A nanobody against a methionine-lined pocket on an ester cyclase

Let me start with a methionine. It sits on an exposed loop of our target, an ester cyclase from the Terrabacteria group, and several parts of the binder crowd around it. The binder is a nanobody, a single antibody domain that reaches its target mainly through three loops, CDR1, CDR2 and CDR3. Everything I say about structure or binding is a computed judgement of how good the interface looks; no experiment stands behind it.

Here is the target, which may be one domain of a longer protein: MDAHRNKQNLQRLYDEVMNDHRVDAADELITPDRPDHDPNLPPEFTEGREGFKRLFEMFIEAFPDLSFRNEHMVAEGDLVAAHSLMRGTHRGAFMGIPPTGRSFSVYASDVCRFTDDGLISEHWGVFDMGSLMGQLGVSPPDRA

And here is the nanobody we start from, numbered straight along the chain: EVQLVESGGGLVQAGGSLRLSCVASGITEPLYLAAWYRQPPGNERDWVATIYVEQRYLADSVKGRFTVSRDNAKNTLYLQMNSLEPEDTATYYCWDLDLDIWGQGTLVTVSS

The predicted pose of the binder on its target:
């Protein structure tokens, strides 16, 4: 297992796509069919690499200064897990919610499986949406 | 072709209640990411509520008085409006954020 390369490739996703907002760089890092197992995402965002790109474009539109700082990254086998600090300022509409001008800082976790060639082939993730919305001044969510 | 049709608006006295419906036709997926907006007379559209999968968010001005819900079997988004105030007078619109389509709106008038 090449855990060091897989960790470097996940860090590259953070640097190029998630922090520099070069969404198309995902084409070099993520397999086309990559399943996403976040149970809180609608199907539009879980369907492969294009689903990831649509989700991230929504976030960048709402938070043009969106950034992630990787706090911890560990690898075992073909899995890499990252614990990150996610920040942004609400300057565009987010899920229809108008910009509040407020900033947020929340934790996110990503677990990625890698191919033998070092591409992300499967994702389990979560971020603290409740705290994010609270920091923007939006009331805590209820279940639909 | 996907269409959203709002209904349930009308004239109501302050303190009253109304339930708005937004029926989606031509959709292949439930309304997982959808919202209610309202446009008061002479003003821009204001956000009222959002459903994101199983999470529901409400604007502070309506929290505790309004609730939003979805019935996937009927492809319908609801806005239950209680304790209505004259300031709630507006045309109410539903919006499917996934498809970026709007309904025609339904007028709610709250008299004192």
């Amino acid at each position: 297992m090449d855990a060091h390369r897989n960790k470097q490739n996940l860090q590259r996703l953070y640097d190029e796509v998630m922090n520099d907002h070069r969404v198309d760089a995902a084409d070099e890092l993520i397999t086309p069919d990559r399943p996403d197992h976040d149970p809180n995402l609608p199907p539009e965002f879980t369907e492969g690499r294009e689903g990831f790109k649509r989700l991230f474009e929504m976030f960048i539109e709402a938070f043009p200064d969106l950034s992630f700082r990787n706090e911890h990254m560990v690898a075992e086998g073909d899995l890499v897990a990252a614990h990150s600090l996610m920040r942004g300022t609400h300057r565009g509409a987010f899920m229809g919610i108008p910009p509040t001008g407020r900033s947020f800082s929340v934790y996110a976790s990503d677990v990625c499986r890698f191919t033998d060639d070092g591409l992300i082939s499967e994702h389990w993730g979560v971020f603290d949406m409740g705290s994010l919305m609270g920091q923007l001044g939006v009331s805590p969510p209820d279940r639909a | 072709e996907v269409q959203l049709v709002e209904s349930g608006g009308g004239l109501v006295q302050a303190g009253g209640s109304l339930r708005l419906s937004c029926v989606a036709s031509g959709i292949t997926e439930p309304l997982y990411l959808a919202a209610w907006y309202r446009q008061p007379p002479g003003n821009e559209r204001d956000w009222v509520a959002t459903i994101y999968v199983e999470q529901r968010y409400l604007a502070d001005s309506v929290k505790g008085r309004f609730t939003v819900s979805r019935d996937n079997a009927k492809n319908t988004l609801y806005l239950q409006m209680n304790s209505l105030e004259p300031e709630d007078t507006a045309t109410y619109y539903c919006w499917d954020l996934d498809l970026d389509i709007w309904g025609q709106g339904t007028l709610v008038t709250v008299s004192s």

The methionine is target Met95. In the starting model, the side chain of binder Thr50 hydrogen-bonds to its backbone, while binder Tyr52, Tyr57, Leu33 and Leu97 lie against it. Around it are more greasy target residues, among them Pro42, Phe45, Ile97 and Met133, and one nearby acid, Glu44. We change the binder step by step, always comparing with the best design so far, which I'll call the parent.

Step one pairs two CDR2 substitutions, p.Tyr52Phe and p.Leu58Tyr. Provided both are present, the binder's hold on the target is predicted to tighten. Tyr52 rests on target Pro42 and Met95; Phe52 keeps both and adds Leu41 and Phe45. Leu58 has no lasting contact, and Tyr58 only grazes Ser139. Shedding a hydroxyl probably suits the greasy surroundings of position 52, though the pair was never split. This design becomes the parent.

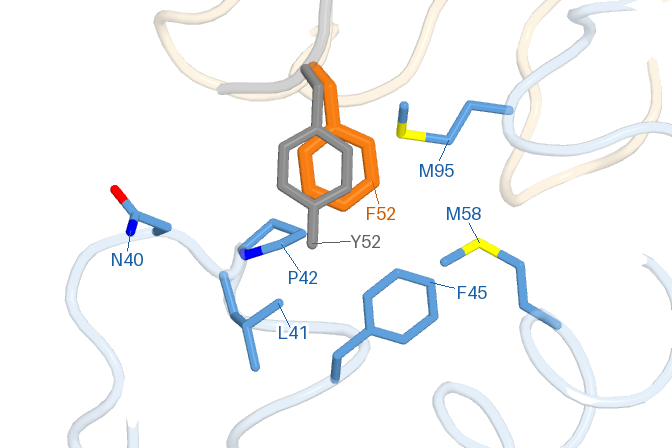
Close-up of p.Tyr52Phe, with the old side chain in gray, the new one in orange and target residues, including Pro42, Phe45 and Met95, in blue. In every panel, a dashed line is a polar contact in that particular model; the description keeps to bonds found in a majority of the models.

Step two stays in CDR2 with p.Phe52Leu and p.Val53Ile. Binder with both: predicted to be a comparable hit to the parent. Leu52 still meets target Pro42 and Met95 but gives up Leu41 and Phe45. Ile53 keeps Pro42 and gains Asn40 and Leu41. Perhaps the bulk added at 53 makes up for the bulk lost at 52; the pair can't tell us. The parent stays.

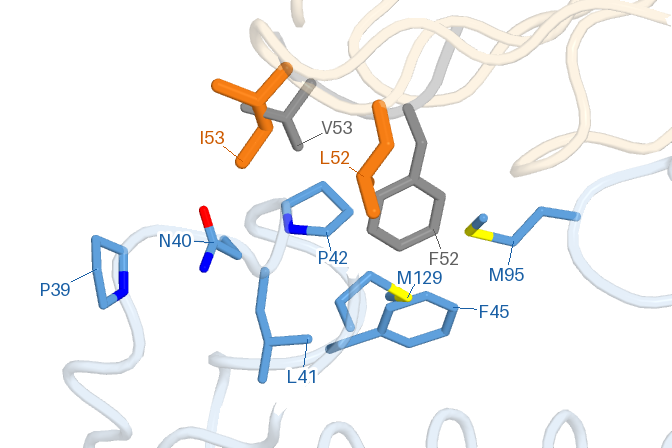
Close-up of p.Phe52Leu and p.Val53Ile, with target Asn40, Leu41, Pro42, Phe45 and Met95 among the residues drawn.

Step three moves to CDR3 with p.Leu97Met and p.Asp98Met. The model says the pair strengthens the interface with the target. Leu97 touches only Met95, whereas Met97 reaches Phe45, Met58 and Met95. Asp98 sits close to target Glu44, acid beside acid; Met98 lies against Glu44 and Phe45 instead. Removing that like-charge clash plausibly helps, but the two changes share the credit. In the starting model Asp98 also has a salt bridge to target Arg54, which the parent no longer shows. The double methionine design is the new parent.

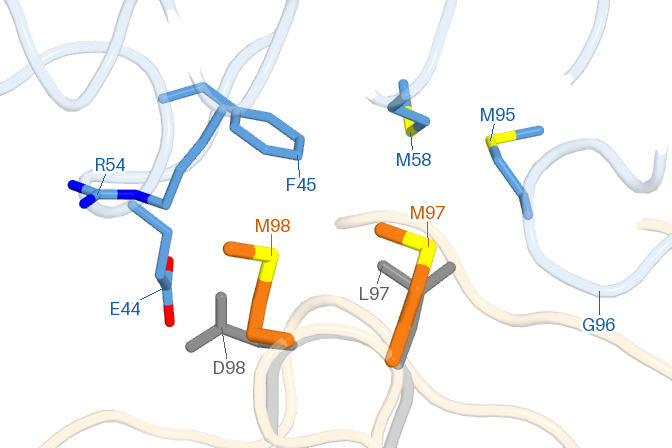
Close-up of p.Leu97Met and p.Asp98Met, with target Glu44, Phe45, Arg54, Met58 and Met95 among the residues drawn.

Step four returns to position 52 with p.Phe52Arg. As for this substitution, the binder ends up binding far worse, by the model's reckoning. Phe52 now lies among target Leu41, Phe45, Met58 and Met95. Arg52 keeps Met95, picks up Met129, and its side chain hydrogen-bonds to the backbone of Asn40. That bond apparently doesn't repay the cost of placing a positive charge among greasy side chains. The parent stays.

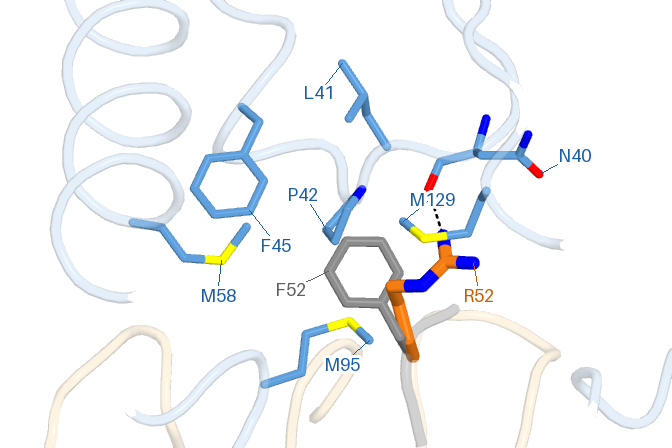
Close-up of p.Phe52Arg, with target Asn40, Leu41, Phe45, Met58, Met95 and Met129 among the residues drawn.

Step five is p.Arg56Gln, at the edge of CDR2. Should the binder carry it, its affinity for the target is expected to hold steady. Arg56 makes only glancing contact with target Pro140, Pro141 and Asp142, and Gln56 keeps the two prolines. Its charge near Asp142 seems to be worth little here, probably because the contact is so slight. We keep the parent.

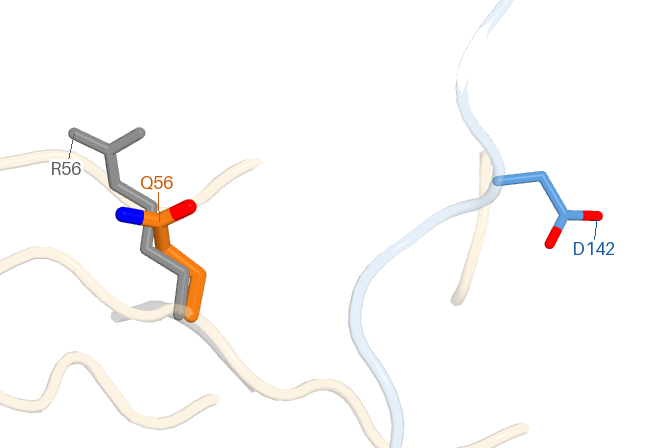
Close-up of p.Arg56Gln beside target Asp142.

Step six combines p.Tyr32Ile in CDR1 with p.Tyr57Leu in CDR2. Introducing the two into the binder is predicted to lower its affinity for the target, and by a lot. In the parent, Tyr32 covers target Pro42 and Pro43, while Tyr57 spans Met95, Ile97, Met133, Val138 and Pro141. With both tyrosines gone, the model settles on no trustworthy docked arrangement, so there are no new contacts to interpret. Losing two broad aromatic surfaces may be the reason, but we can't yet say which matters more. The parent is unchanged.

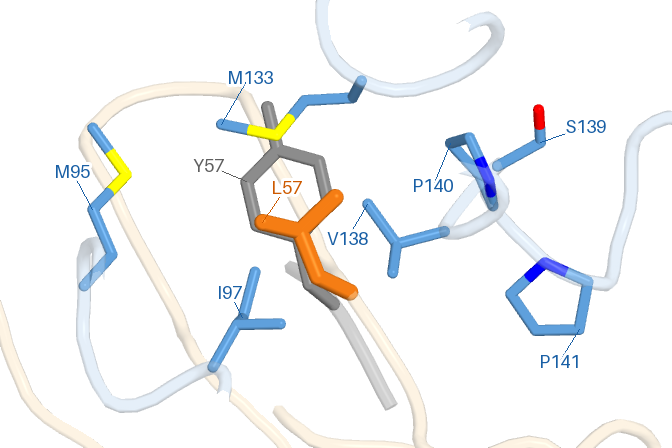
Close-up of p.Tyr57Leu, with target Met95, Ile97, Met133, Val138 and Pro141 among the residues drawn.

Step seven is p.Arg56Met. Provided it is present, the binder's hold on the target is predicted to stay as it was. Met56 brushes the same three residues as Arg56: Pro140, Pro141 and Asp142. Swapping a charged chain for a greasy one changes little, which again fits a position at the margin of the interface. The parent carries on.

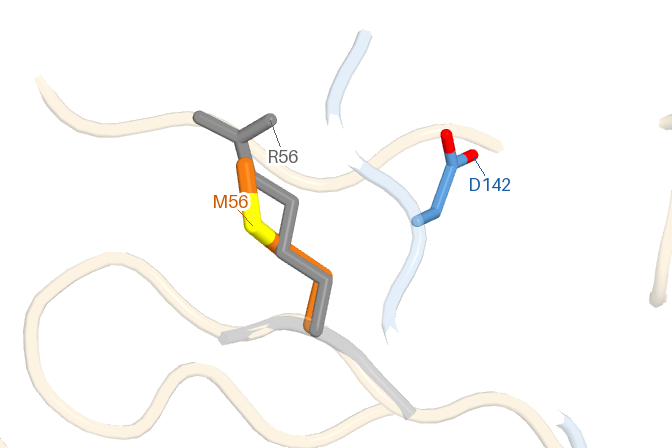
Close-up of p.Arg56Met beside target Asp142.

Step eight takes position 57 by itself, with p.Tyr57Gly. Binder with this substitution: a far weaker hit than the parent, according to the prediction. Glycine has no side chain to offer Met95, Ile97, Met133, Val138 or Pro141, and once more no reliable pose emerges. This time only one residue has changed, so the loss belongs to position 57. Presumably the missing aromatic surface is what hurts. The parent stands.

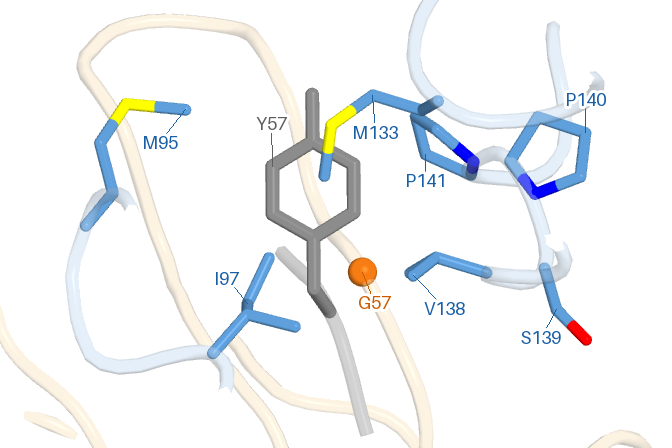
Close-up of p.Tyr57Gly, with target Met95, Ile97, Met133 and Val138 among the residues drawn.

Step nine joins p.Phe52Lys in CDR2 to p.Met97Ile in CDR3. The model says this pair weakens the interface with the target severely. Lys52 holds on to Met95, and its side chain hydrogen-bonds to the backbone of Asn40, but Leu41, Phe45 and Met58 are lost to it. Ile97 touches Met95 and Gly96 and no longer reaches Phe45 or Met58. Binder Tyr37 and Trp47 also lose their packing against Gly96. A charge in a greasy spot is again a likely contributor, though isoleucine's share is unknown. The parent remains.

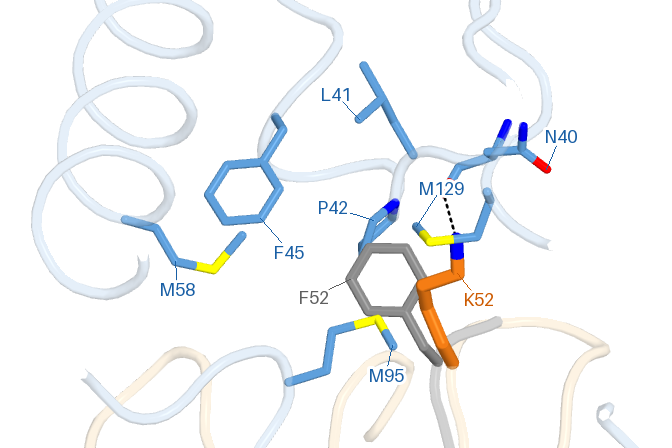
Close-up of p.Phe52Lys, with target Asn40, Leu41, Phe45, Met58 and Met95 among the residues drawn.

Step ten brings together p.Pro30His in CDR1 and p.Tyr57Val in CDR2. As for this pair, the binder ends up binding far worse in the prediction. Pro30 has only a faint contact with target Glu44, and His30 has none that lasts. Val57 still meets Ile97, Met133 and Val138 but drops Met95 and Pro141. Nearby, Phe52 leaves Leu41, Phe45 and Met58 for Met129. Valine is greasy but small, and probably can't fill the space tyrosine does. We go on from the same parent.

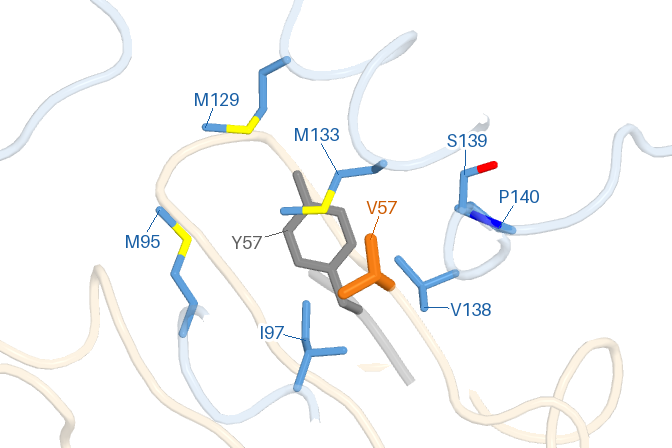
Close-up of p.Tyr57Val, with target Met95, Ile97, Met129, Met133 and Val138 among the residues drawn.

Step eleven is p.Phe52Ser, on its own. Should the binder carry it, its affinity for the target is predicted to fall, a clear drop. Phe52's contacts with Leu41, Phe45, Met58 and Met95 all vanish, leaving serine a faint touch on target Ala144. A small polar side chain offers these greasy neighbors very little. The parent is kept.

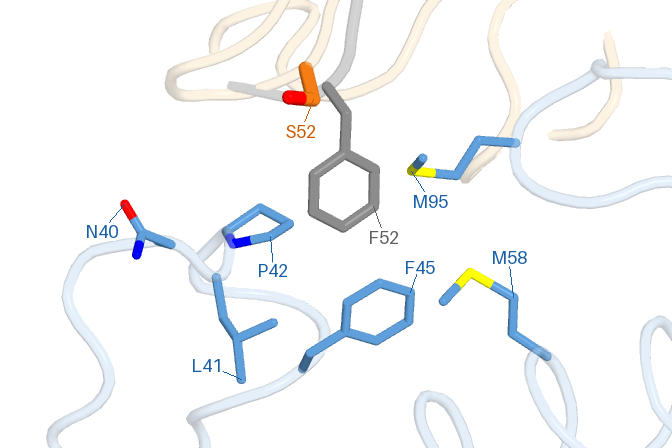
Close-up of p.Phe52Ser, with target Leu41, Pro42, Phe45, Met58 and Met95 among the residues drawn.

Step twelve sets p.Phe52Lys beside p.Met97Trp. Introducing both into the binder lowers its predicted affinity for the target sharply. Lys52 is left with Met95 alone, and Trp97, for all its size, with Met58 alone. Binder Tyr32 shifts too, its side chain now hydrogen-bonding to the backbone of Asn40. Lysine at 52 has now been in two losing pairs, which fits the idea that charge is unwelcome there, but neither pair isolates it. The parent holds its place.

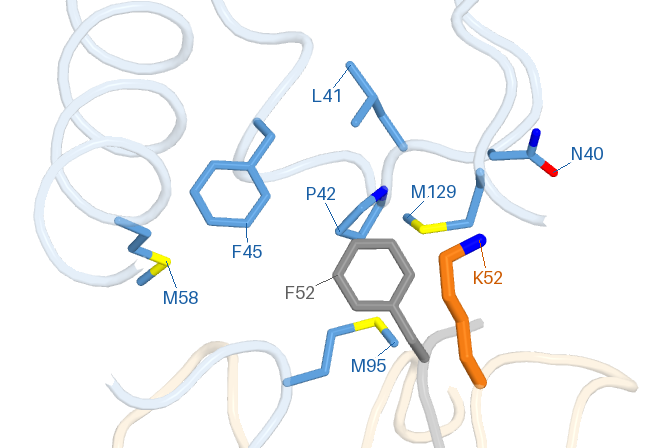
Close-up of p.Phe52Lys, with target Asn40, Phe45, Met58 and Met95 among the residues drawn.

Step thirteen pairs p.Glu29Ala in CDR1 with p.Thr50Asn in CDR2. Provided both are present, the binder's hold on the target is predicted to loosen greatly. Ala29 loses Glu29's contact with target Glu44. Asn50 keeps the side-chain hydrogen bond to the Met95 backbone, but its packing moves from Met95 to Ile97. Phe52 also leaves Phe45 and Met58 for Met129. These shifts don't fully explain so large a drop, and the pair doesn't say which substitution is responsible. The parent stays.

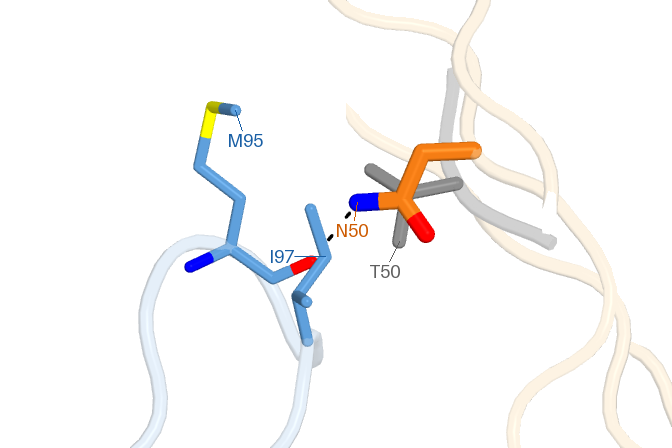
Close-up of p.Thr50Asn, with target Met95 and Ile97 drawn.

Step fourteen changes CDR1 twice, with p.Pro30Thr and p.Tyr32Ser. Binder with this pair: a comparable hit to the parent, the model predicts. Pro30's light touch on Glu44 goes, and so does Tyr32's packing on Pro42 and Pro43; neither replacement makes a lasting contact. So the tyrosine at 32 looks dispensable in this setting, perhaps because the rest of the interface carries the load. The parent does not change.

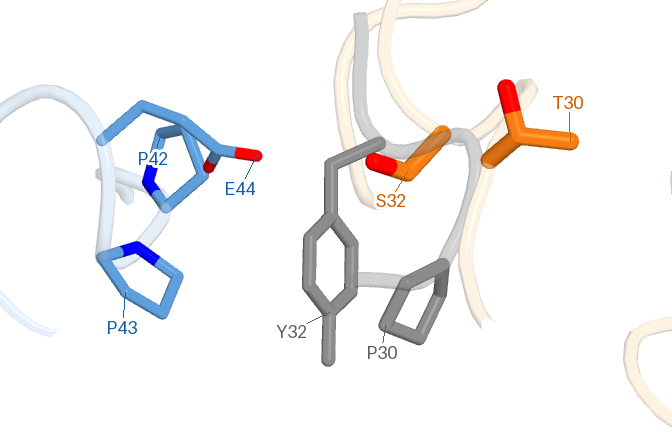
Close-up of p.Pro30Thr and p.Tyr32Ser, with target Pro42, Pro43 and Glu44 drawn.

Step fifteen is a single CDR3 substitution, p.Met97His. The model says it strengthens the interface with the target. Met97 touches Phe45, Met58 and Met95. His97 gives up Met95, keeps the other two, and adds a hydrogen bond to target Glu44. A likely reason is that histidine is both aromatic and polar, so it can lie against greasy residues and still satisfy the acid. This design becomes the parent.

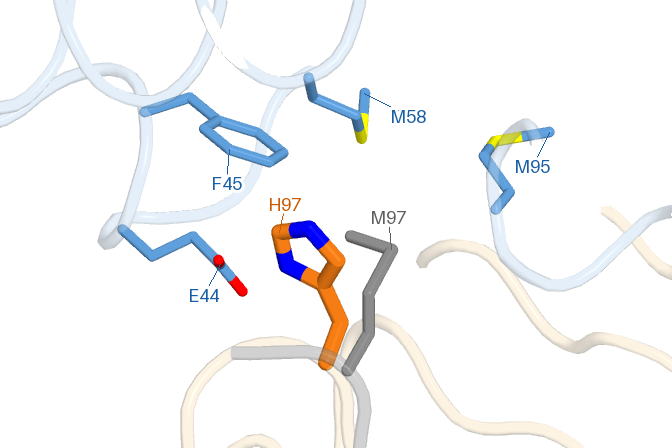
Close-up of p.Met97His, with target Glu44, Phe45, Met58 and Met95 drawn.

Step sixteen combines p.Phe52Ser and p.Tyr57Trp in CDR2. As for this pair, the binder ends up binding worse, again only as predicted. Ser52 has no steady contact, where Phe52 meets Pro42, Phe45, Met95 and Met129. Trp57 keeps Met95, Met133 and Val138 and gains Met129, but loses Ile97. The larger aromatic doesn't make up for the missing phenylalanine. Tryptophan's own effect stays open. The parent is retained.

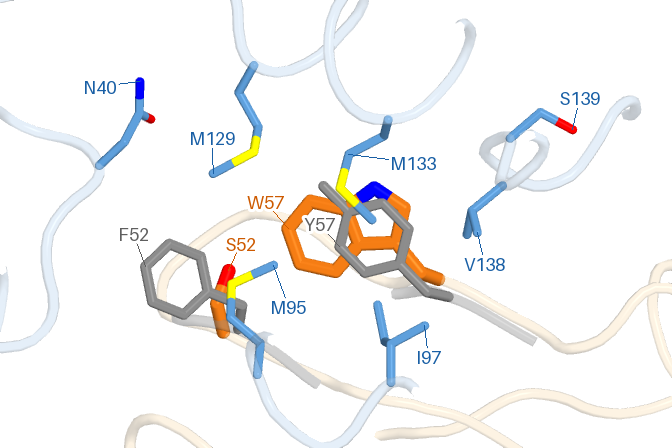
Close-up of p.Phe52Ser and p.Tyr57Trp, with target Met95, Ile97, Met129, Met133 and Val138 among the residues drawn.

That leaves the step fifteen design as the best overall, predicted to bind far better than the one we started from. It carries Phe52, Tyr58, His97 and Met98: EVQLVESGGGLVQAGGSLRLSCVASGITEPLYLAAWYRQPPGNERDWVATIFVEQRYYADSVKGRFTVSRDNAKNTLYLQMNSLEPEDTATYYCWDHMLDIWGQGTLVTVSS

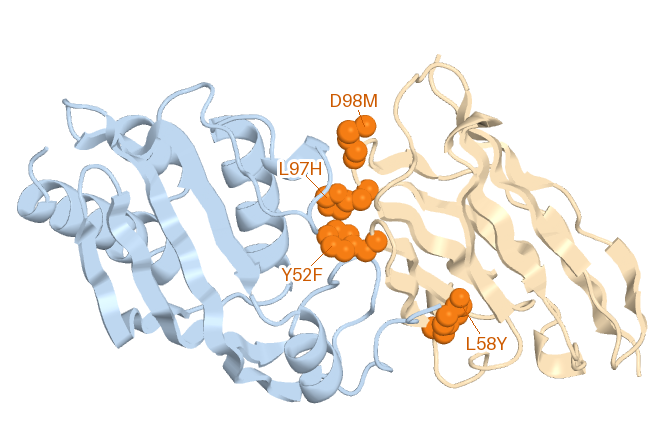
The whole final complex, with the target in pale blue, the binder in pale orange and the side chains that differ from the start as orange spheres.

So what does this target want from a binder, as far as the predictions go? They favor a large aromatic at position 52, against Pro42, Phe45 and Met95. Leucine is tolerated there alongside Val53Ile, serine and arginine are not, and lysine appears only in losing pairs. They favor keeping tyrosine at 57: glycine alone is ruinous, and leucine and valine fail in pairs. At 97 they favor histidine, greasy enough for Phe45 and Met58 and polar enough for Glu44. At 98, methionine looks preferable to an acid facing Glu44, though that change came with another. Thr50 is best left alone, since its one replacement sits in a badly losing pair. Positions 30, 32 and 56 look more forgiving. Above all, avoid putting a positive charge at 52 or shrinking the side chain at 57.